Target, a MaoC-like domain-containing protein from Chloroflexota: MSQVYFEDLEPGDEVGPLPKTPTREQIREYASLSTLSQGRFSSDEDAKGEGLQGMIVPGNMSMSFLSQLLTDWAGPEGHVAKLEVNFRRMVNPGDSLECKAMVTDLGEVDGTNRVTLDAYIENQDGERPVQGIAEVILPNR

Starting minibinder, 93 residues: MIEEIKEIIRKVLKKRGVKPIKKIKARYSKENGVYTFKLFRDDKVRYVLFFDKDGDFIANASPDDISDFLVGAAIAKALRDFFKENKATIKLE

The two are predicted to dock like this:
Amino acid sequence: MSQVYFEDLEPGDEVGPLPKTPTREQIREYASLSTLSQGRFSSDEDAKGEGLQGMIVPGNMSMSFLSQLLTDWAGPEGHVAKLEVNFRRMVNPGDSLECKAMVTDLGEVDGTNRVTLDAYIENQDGERPVQGIAEVILPNR
Amino acid sequence: MIEEIKEIIRKVLKKRGVKPIKKIKARYSKENGVYTFKLFRDDKVRYVLFFDKDGDFIANASPDDISDFLVGAAIAKALRDFFKENKATIKLE
Repeated sequence: MSQVYFEDLEPGDEVGPLPKTPTREQIREYASLSTLSQGRFSSDEDAKGEGLQGMIVPGNMSMSFLSQLLTDWAGPEGHVAKLEVNFRRMVNPGDSLECKAMVTDLGEVDGTNRVTLDAYIENQDGERPVQGIAEVILPNR
Repeated sequence: MIEEIKEIIRKVLKKRGVKPIKKIKARYSKENGVYTFKLFRDDKVRYVLFFDKDGDFIANASPDDISDFLVGAAIAKALRDFFKENKATIKLE
């Protein structure tokens, strides 16, 4: 198990990729567990009835993919303090996703080592359906 | 309340046939209004759960695979239901 330390980082450092290919069954189970009842998370037929081209991945599921990326990178002593994203495009079952982040800023405030990152999910077409900003607290060596 | 949270997690994991959690680390960020629960099975974190200040579920993470991801979501649902019943008073101990 590796730990990332604040002193070892520079702006431009990359995190990931973390690949994800959500299936219809996984989306249904996640939506059920998240109490999301809209038909767009249940079937293509229901999603089309809501005006979409097909079933979609819930936003909080996509956000959780980015949370996994950052948590795995930050290590056991790290802490994901903030993740704010914009949902720019729909994510569909079977999309080949890559979760990625890049360090954009490093700061120390009152002994708290804060890393700011651009965080995003890129699809098979090179689009970014999910994009945002994260803050991670990391230990000193 | 941490003992009640441990019991809820134990029941969810038992129902799904998953090994129990050994340790919980919980934190609250006043700046961001977010509760974070790290659940360890051994020395490895297995689930990370994020809730807002009102006890609503934000997201979950698992460093390993999709099956742990969905187990984490099940835990999050159970904890959210507990927090709602207790009017979102989350006490970390």

The site on the target took in helical residues from Gln26 to Leu33 and from Met61 to Asp72, a loop around Pro76, and the strand carrying His79 and Val80. All structures and binding effects here came from computer modelling, not experiment. Each variant was built on and compared with the parent sequence, meaning the best design at that point.

## Variant 1

Arg16Phe + Arg80Ile was predicted to weaken binding and was dropped. Each swap replaced a charged residue on a binder helix with a hydrophobic one. Neither the starting design nor this variant could be placed reliably on the target, so no contacts explained the result.

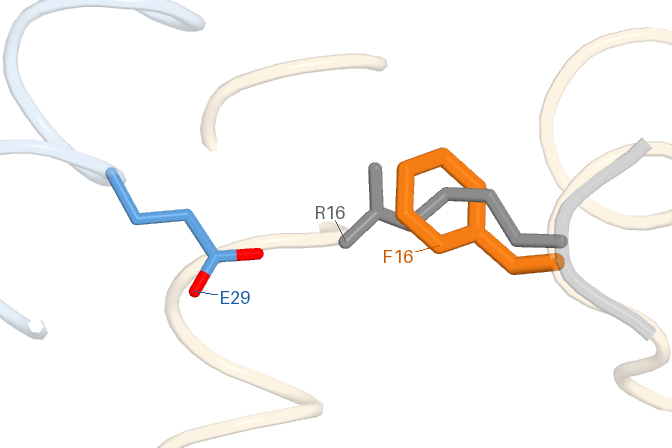
Arg16Phe with target Glu29, showing the old side chain in gray, the new one in orange and the target in blue. Here and below, any dashes link polar atoms that lie close in one sampled model; some don't hold up in repeat predictions, and the text doesn't count them.

## Variant 2

With Asn60Lys + Ser62Thr, predicted affinity was lower, and the parent sequence stayed. The swaps put a positive charge on the binder's fourth strand and a branched side chain in the following loop, but the binding mode remained uncertain.

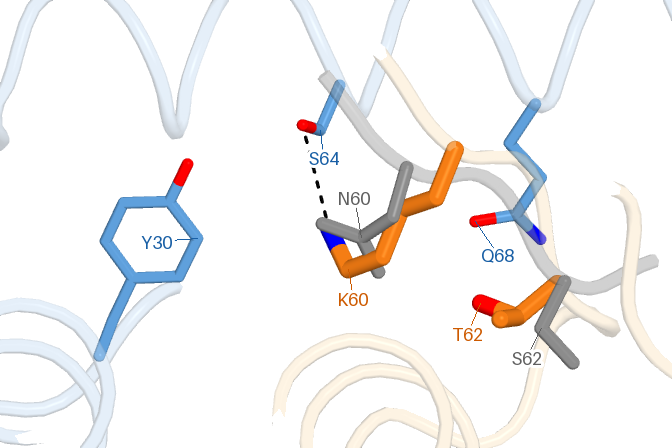
Asn60Lys + Ser62Thr with target Tyr30, Ser64 and Gln68.

## Variant 3

Ala59Ile + Ala73Ser was predicted to be damaging and was discarded. It added bulk to the fourth strand and a hydroxyl to the second helix, again without a dependable complex to interpret.

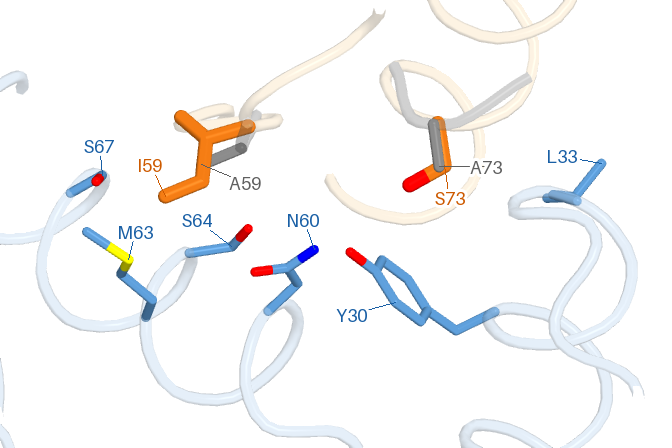
Ala59Ile + Ala73Ser with target Tyr30, Leu33, Met63 and Ser64.

## Variant 4

Glu31Leu + Leu70Ile was predicted to be tolerated, with no clear gain, and was not kept. Ile70 in the second helix lay against target Glu29 and Tyr30, while loop residue Leu31 only grazed target Val109 and Arg114.

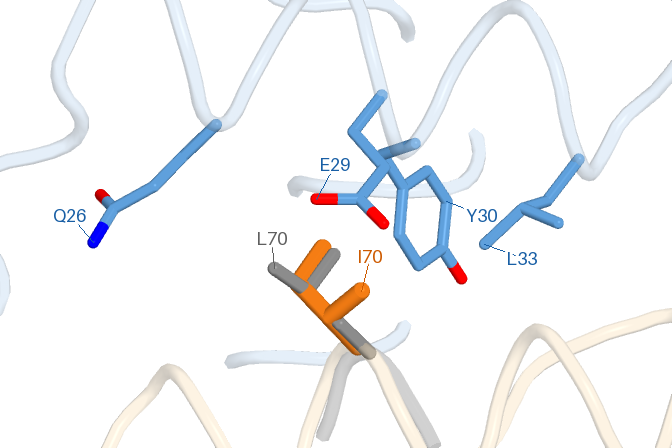
Leu70Ile with target Gln26, Glu29, Tyr30 and Leu33.

## Variant 5

Phe50Trp was predicted to strengthen binding and gave the new parent sequence. Unlike the starting design, this one had a well-defined position on the target. Trp50, on the third strand, rested against target Ser67 and Val80 and hydrogen-bonded to the Val80 backbone. Tryptophan's larger ring and its NH donor, which phenylalanine lacks, plausibly helped anchor the binder.

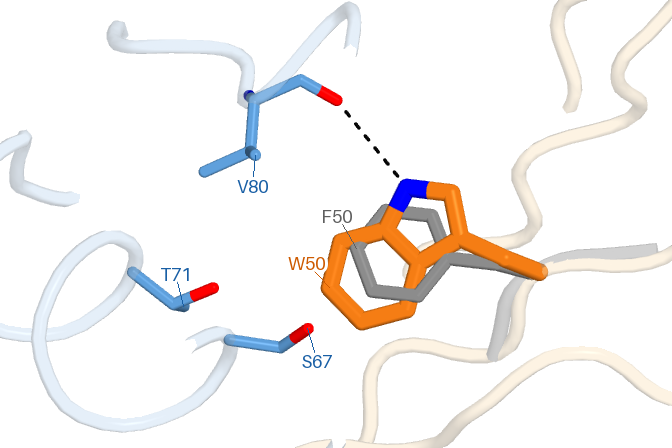
Phe50Trp with target Ser67, Thr71 and Val80.

## Variant 6

Arg27Phe + Ala59Ile + Asn60Gly + Asp64Tyr made the modelled interaction weaker and was rejected. Ile59 extended its packing from target Ser64 to Met63 and Ser67, and the Tyr64 backbone hydrogen-bonded to target Lys20 and Gln68. However, Phe27 lost arginine's hydrogen bond to target His79, and Gly60 lost asparagine's to target Tyr30. Those losses may have outweighed the gains, though no single swap could be blamed.

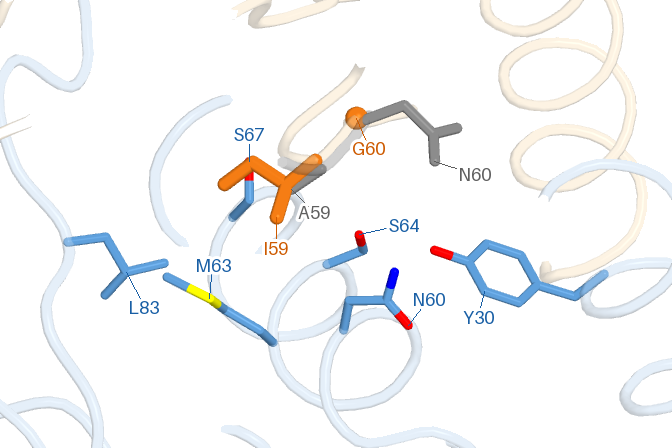
Ala59Ile + Asn60Gly with target Tyr30, Met63, Ser64 and Ser67.

## Variant 7

Asn32Leu was predicted to bind far more weakly and was dropped. Loop residue Asn32 had hydrogen-bonded to the backbone of target Ala81, which a leucine side chain cannot do. That loss may be why the binder no longer had a reliable placement.

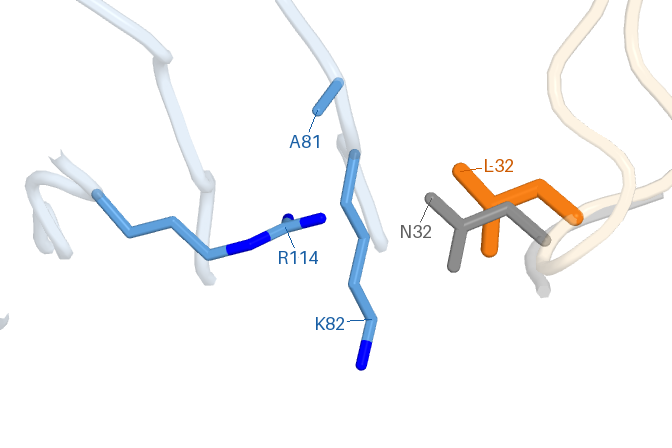
Asn32Leu with target Ala81, Lys82 and Arg114.

## Variant 8

Pro63Arg lowered predicted affinity, leaving the parent sequence unchanged. The loop proline had only brushed target Gln68 and Asp72, whereas arginine made a backbone hydrogen bond to the first and a salt bridge with the second. Other contacts formed too, but binder Asn60 lost its hydrogen bond to target Tyr30. The contacts did not clearly explain the decline.

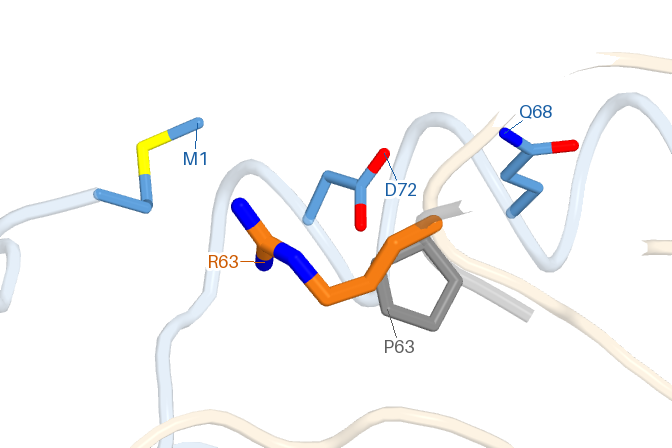
Pro63Arg with target Met1, Gln68 and Asp72.

## Variant 9

Ala61Met + Ile66Leu was predicted to be severely damaging and was discarded. Ala61 on the fourth strand had sat against target Ser67 and Gln68, and Ile66 on the second helix against target Gln26. The variant had no convincing binding mode. Methionine may have been too large for alanine's space, although the other swap could have contributed.

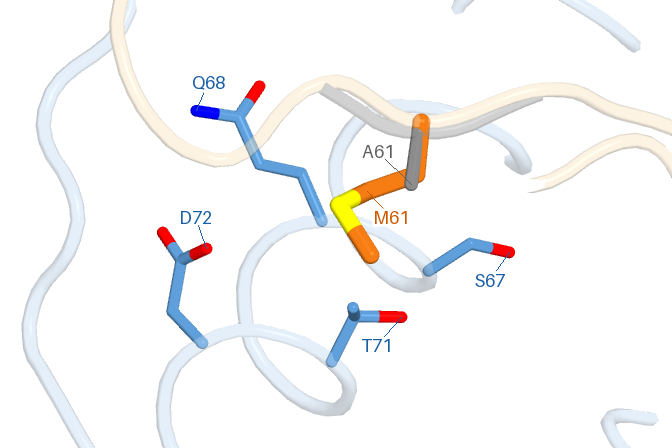
Ala61Met laid onto the earlier design's pose, with target Ser67, Gln68, Thr71 and Asp72.

## Variant 10

Val45Ile + Trp50Tyr + Ala59Lys + Asn60Leu left predicted affinity about the same and was not adopted. Tyr50 made only glancing contact and lost the hydrogen bond to target Val80, and Leu60 lost the one to target Tyr30. Meanwhile Ile45 reached target Thr71, and Lys59 lay along target Met63, Ser67 and Leu83. The added packing may have balanced the losses.

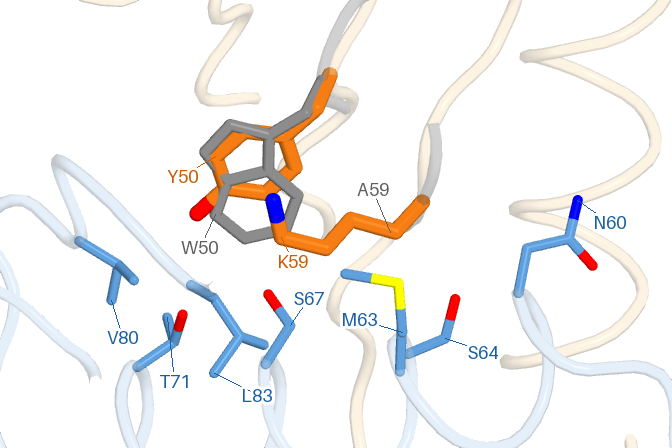
Trp50Tyr + Ala59Lys with target Met63, Ser67, Val80 and Leu83.

## Variant 11

With Ile58Leu + Ala61Arg, the modelled interaction got much weaker, and the parent sequence stayed. Ile58 had touched target Met63, and Ala61 target Ser67 and Gln68, but the variant could not be positioned with confidence. A second long side chain at binder position 61 again suggested crowding, without isolating it.

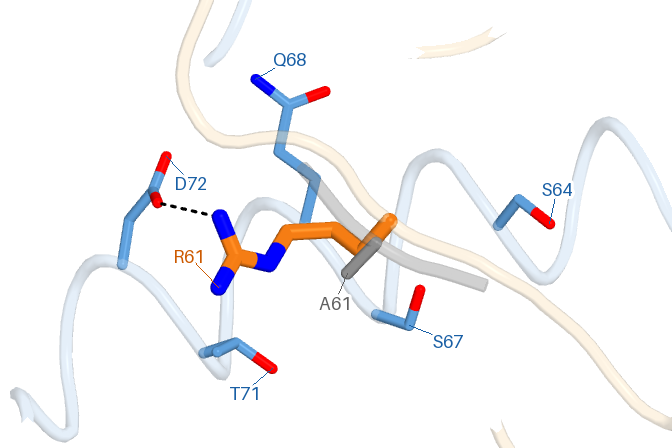
Ala61Arg with target Ser64, Ser67, Gln68 and Thr71.

## Variant 12

Ser62Val was predicted to weaken binding and was set aside. Ser62 had hydrogen-bonded through its backbone to target Gln68, and with valine the binder's placement became uncertain. Valine has the same backbone groups, so the cost may have come from altered loop shape.

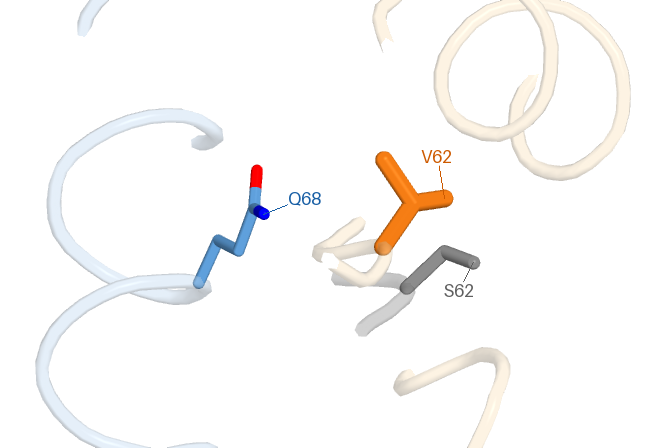
Ser62Val with target Gln68.

## Variant 13

For Phe57Tyr + Ile58Met + Ala73Gly + Arg80Pro, predicted affinity was far lower, and nothing was kept. Phe57 had contacted target Tyr30, Ile58 target Met63, and Ala73 target Tyr30 and Leu33. No reliable complex remained. Glycine and proline both tend to destabilize helices, so damage to the binder's second helix was one possible cause.

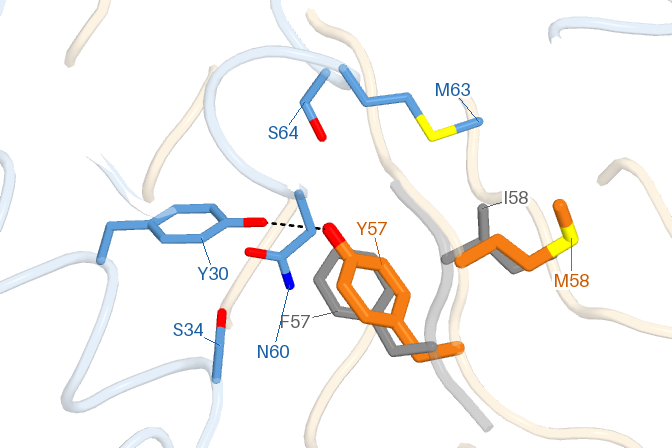
Phe57Tyr + Ile58Met with target Tyr30, Ser34 and Met63.

## Variant 14

Ser29Asp + Pro63Glu + Phe69Leu + Leu70Ile was predicted to bind much more tightly, and all four swaps entered the parent sequence. Leu69 kept phenylalanine's contacts with target Tyr30, Ser64 and Phe65, but not Met61. Ile70 lay against target Gln26 and Glu29, where leucine had met Glu29 and Tyr30. Asp29 and Glu63 made little or no contact, but the backbone of binder Asp64 gained hydrogen bonds to target Lys20 and Gln68. The reshaped helix face and the loss of proline may have let the binder seat better, though the contributions could not be separated.

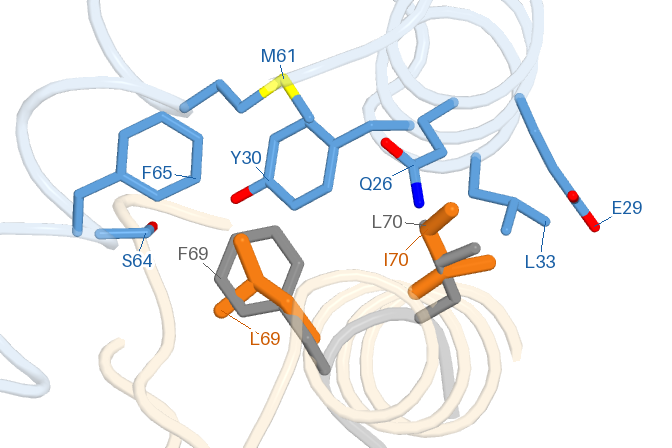
Phe69Leu + Leu70Ile with target Gln26, Glu29, Tyr30 and Phe65.

## Variant 15

Arg27Gln + Ala61Lys + Glu63Pro + Asp64Arg was predicted to weaken binding greatly and was rejected. None of the new residues held a stable contact. Packing from position 27 to target His79 and from 61 to target Ser67 and Gln68 disappeared, as did the backbone hydrogen bonds from binder position 64. Bulk at binder position 61 was again a suspect.

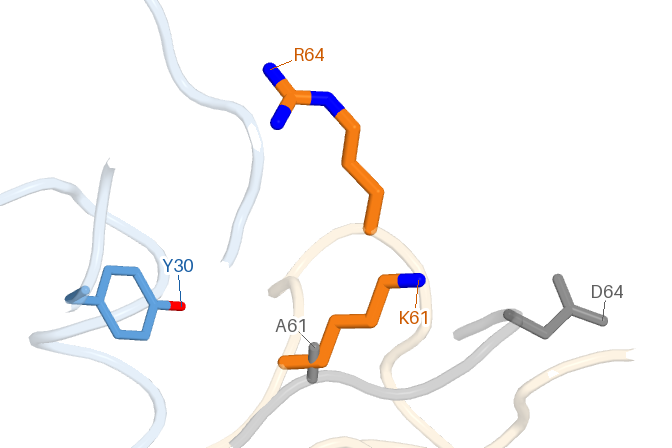
Ala61Lys + Asp64Arg with target Tyr30, the old binder laid onto the new pose.

## Variant 16

Thr36Glu + Ala59Gly was predicted to be advantageous and was carried forward. On the second strand, Thr36 had scarcely reached target His79, whereas the longer glutamate lay against it and formed a hydrogen bond. Binder Lys38 also gained a hydrogen bond to that histidine. Gly59 made no lasting contact, and binder Asn60 lost its hydrogen bonds to target Ser64. Better engagement of the histidine seemed the likeliest reason, but neither swap was tested alone.

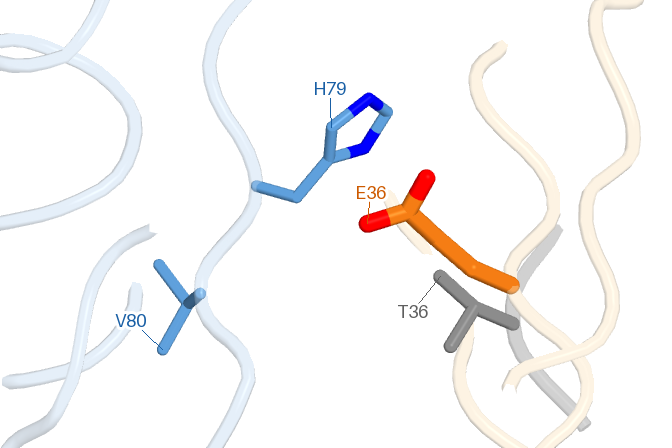
Thr36Glu with target His79 and Val80.

## Variant 17

With Asn60Met + Glu63Arg, the modelled interaction got stronger, and both swaps were kept. Met60 replaced a hydrogen bond to target Tyr30 with packing, which suits a flexible nonpolar side chain beside an aromatic ring, and its backbone bonded to target Ser64. Arg63 kept the backbone hydrogen bond to target Gln68 and added a salt bridge with target Asp72, where glutamate had offered a like charge. The same arginine had been unfavorable in variant 8, so its value may have depended on its neighbors or on the residue it replaced.

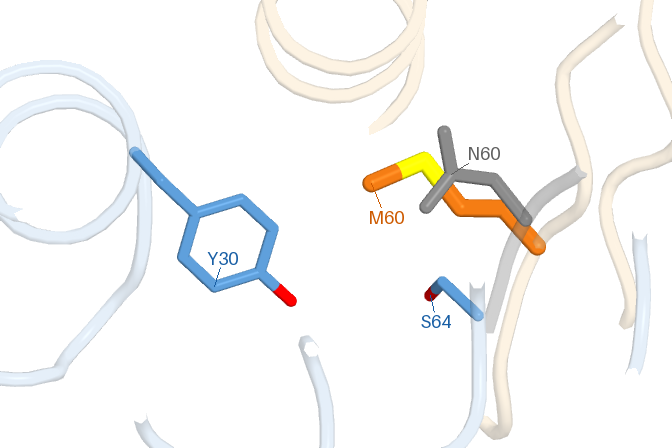
Asn60Met with target Tyr30 and Ser64.

## Variant 18

Ala61Gln + Ser62Gly sharply lowered predicted affinity and was dropped. Ala61 had rested on target Ser67, with Ser62 skimming target Gln68 and Asp72, and the variant had no well-defined placement. Glutamine may have crowded the target helix, while glycine may have loosened the loop.

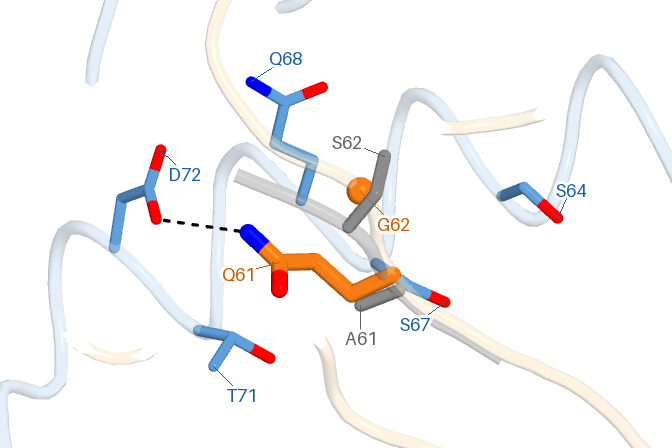
Ala61Gln + Ser62Gly with target Ser67, Gln68 and Asp72.

## Variant 19

Asp43Tyr + Ile66Phe was predicted to be very damaging and was not kept. Ile66 had nestled among target Lys20, Pro22, Gln26 and Phe65, whereas phenylalanine reached only target Gln26 and Met61. Loop residue Tyr43 made no stable contact, and packing against target Tyr30, Thr71 and His79 was reduced elsewhere. The rigid ring at binder position 66 may have fitted poorly and shifted the binder, though Tyr43 could not be excluded.

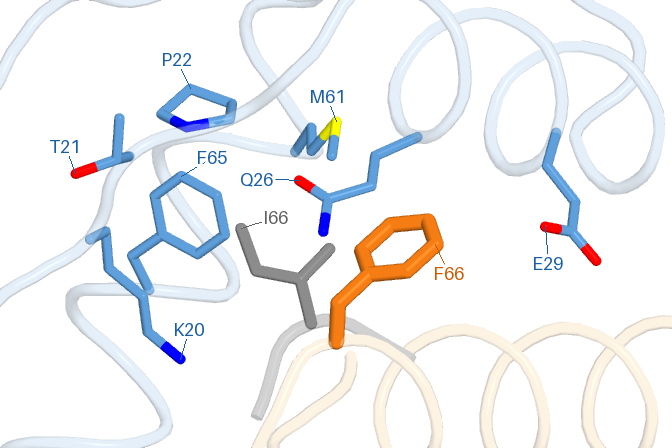
Ile66Phe with target Lys20, Pro22, Gln26, Met61 and Phe65.

## What this target wanted

The best design was variant 17, which differed from the start by Ser29Asp + Thr36Glu + Phe50Trp + Ala59Gly + Asn60Met + Pro63Arg + Phe69Leu + Leu70Ile. Its predicted affinity was far higher than the starting design's, and its interface was modelled with confidence.

Final sequence: MIEEIKEIIRKVLKKRGVKPIKKIKARYDKENGVYEFKLFRDDKVRYVLWFDKDGDFIGMASRDDISDLIVGAAIAKALRDFFKENKATIKLE

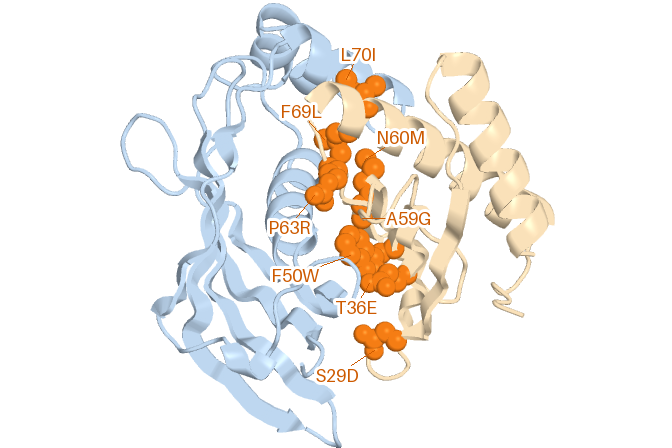
The final complex, with the target in pale blue, the binder in pale orange and side chains that differ from the start as orange spheres.

The predictions favored a nonpolar binder face over the target's helices. Met60, Leu69 and Ala73 gathered around target Tyr30, with aliphatic Ile66 against target Pro22 and Phe65, and Ile70 against target Glu29. A large aromatic, Trp50, covered target Ser67 and Val80, and was the only swap predicted to help on its own.

Around that face, the predictions favored matched polar groups: binder Glu36 and Lys38 at target His79, and salt bridges from binder Lys25, Glu31 and Arg63 to target Glu77, Arg114 and Asp72, respectively. The backbone of binder Asp64 bonded to target Lys20 and Gln68.

They also favored keeping binder Ala61 small, since every variant that enlarged it fared far worse, although each carried other swaps. They argued against leucine at binder position 32 and valine at 62 and, less directly, against an aromatic ring at 66 or helix-breaking residues in the second helix.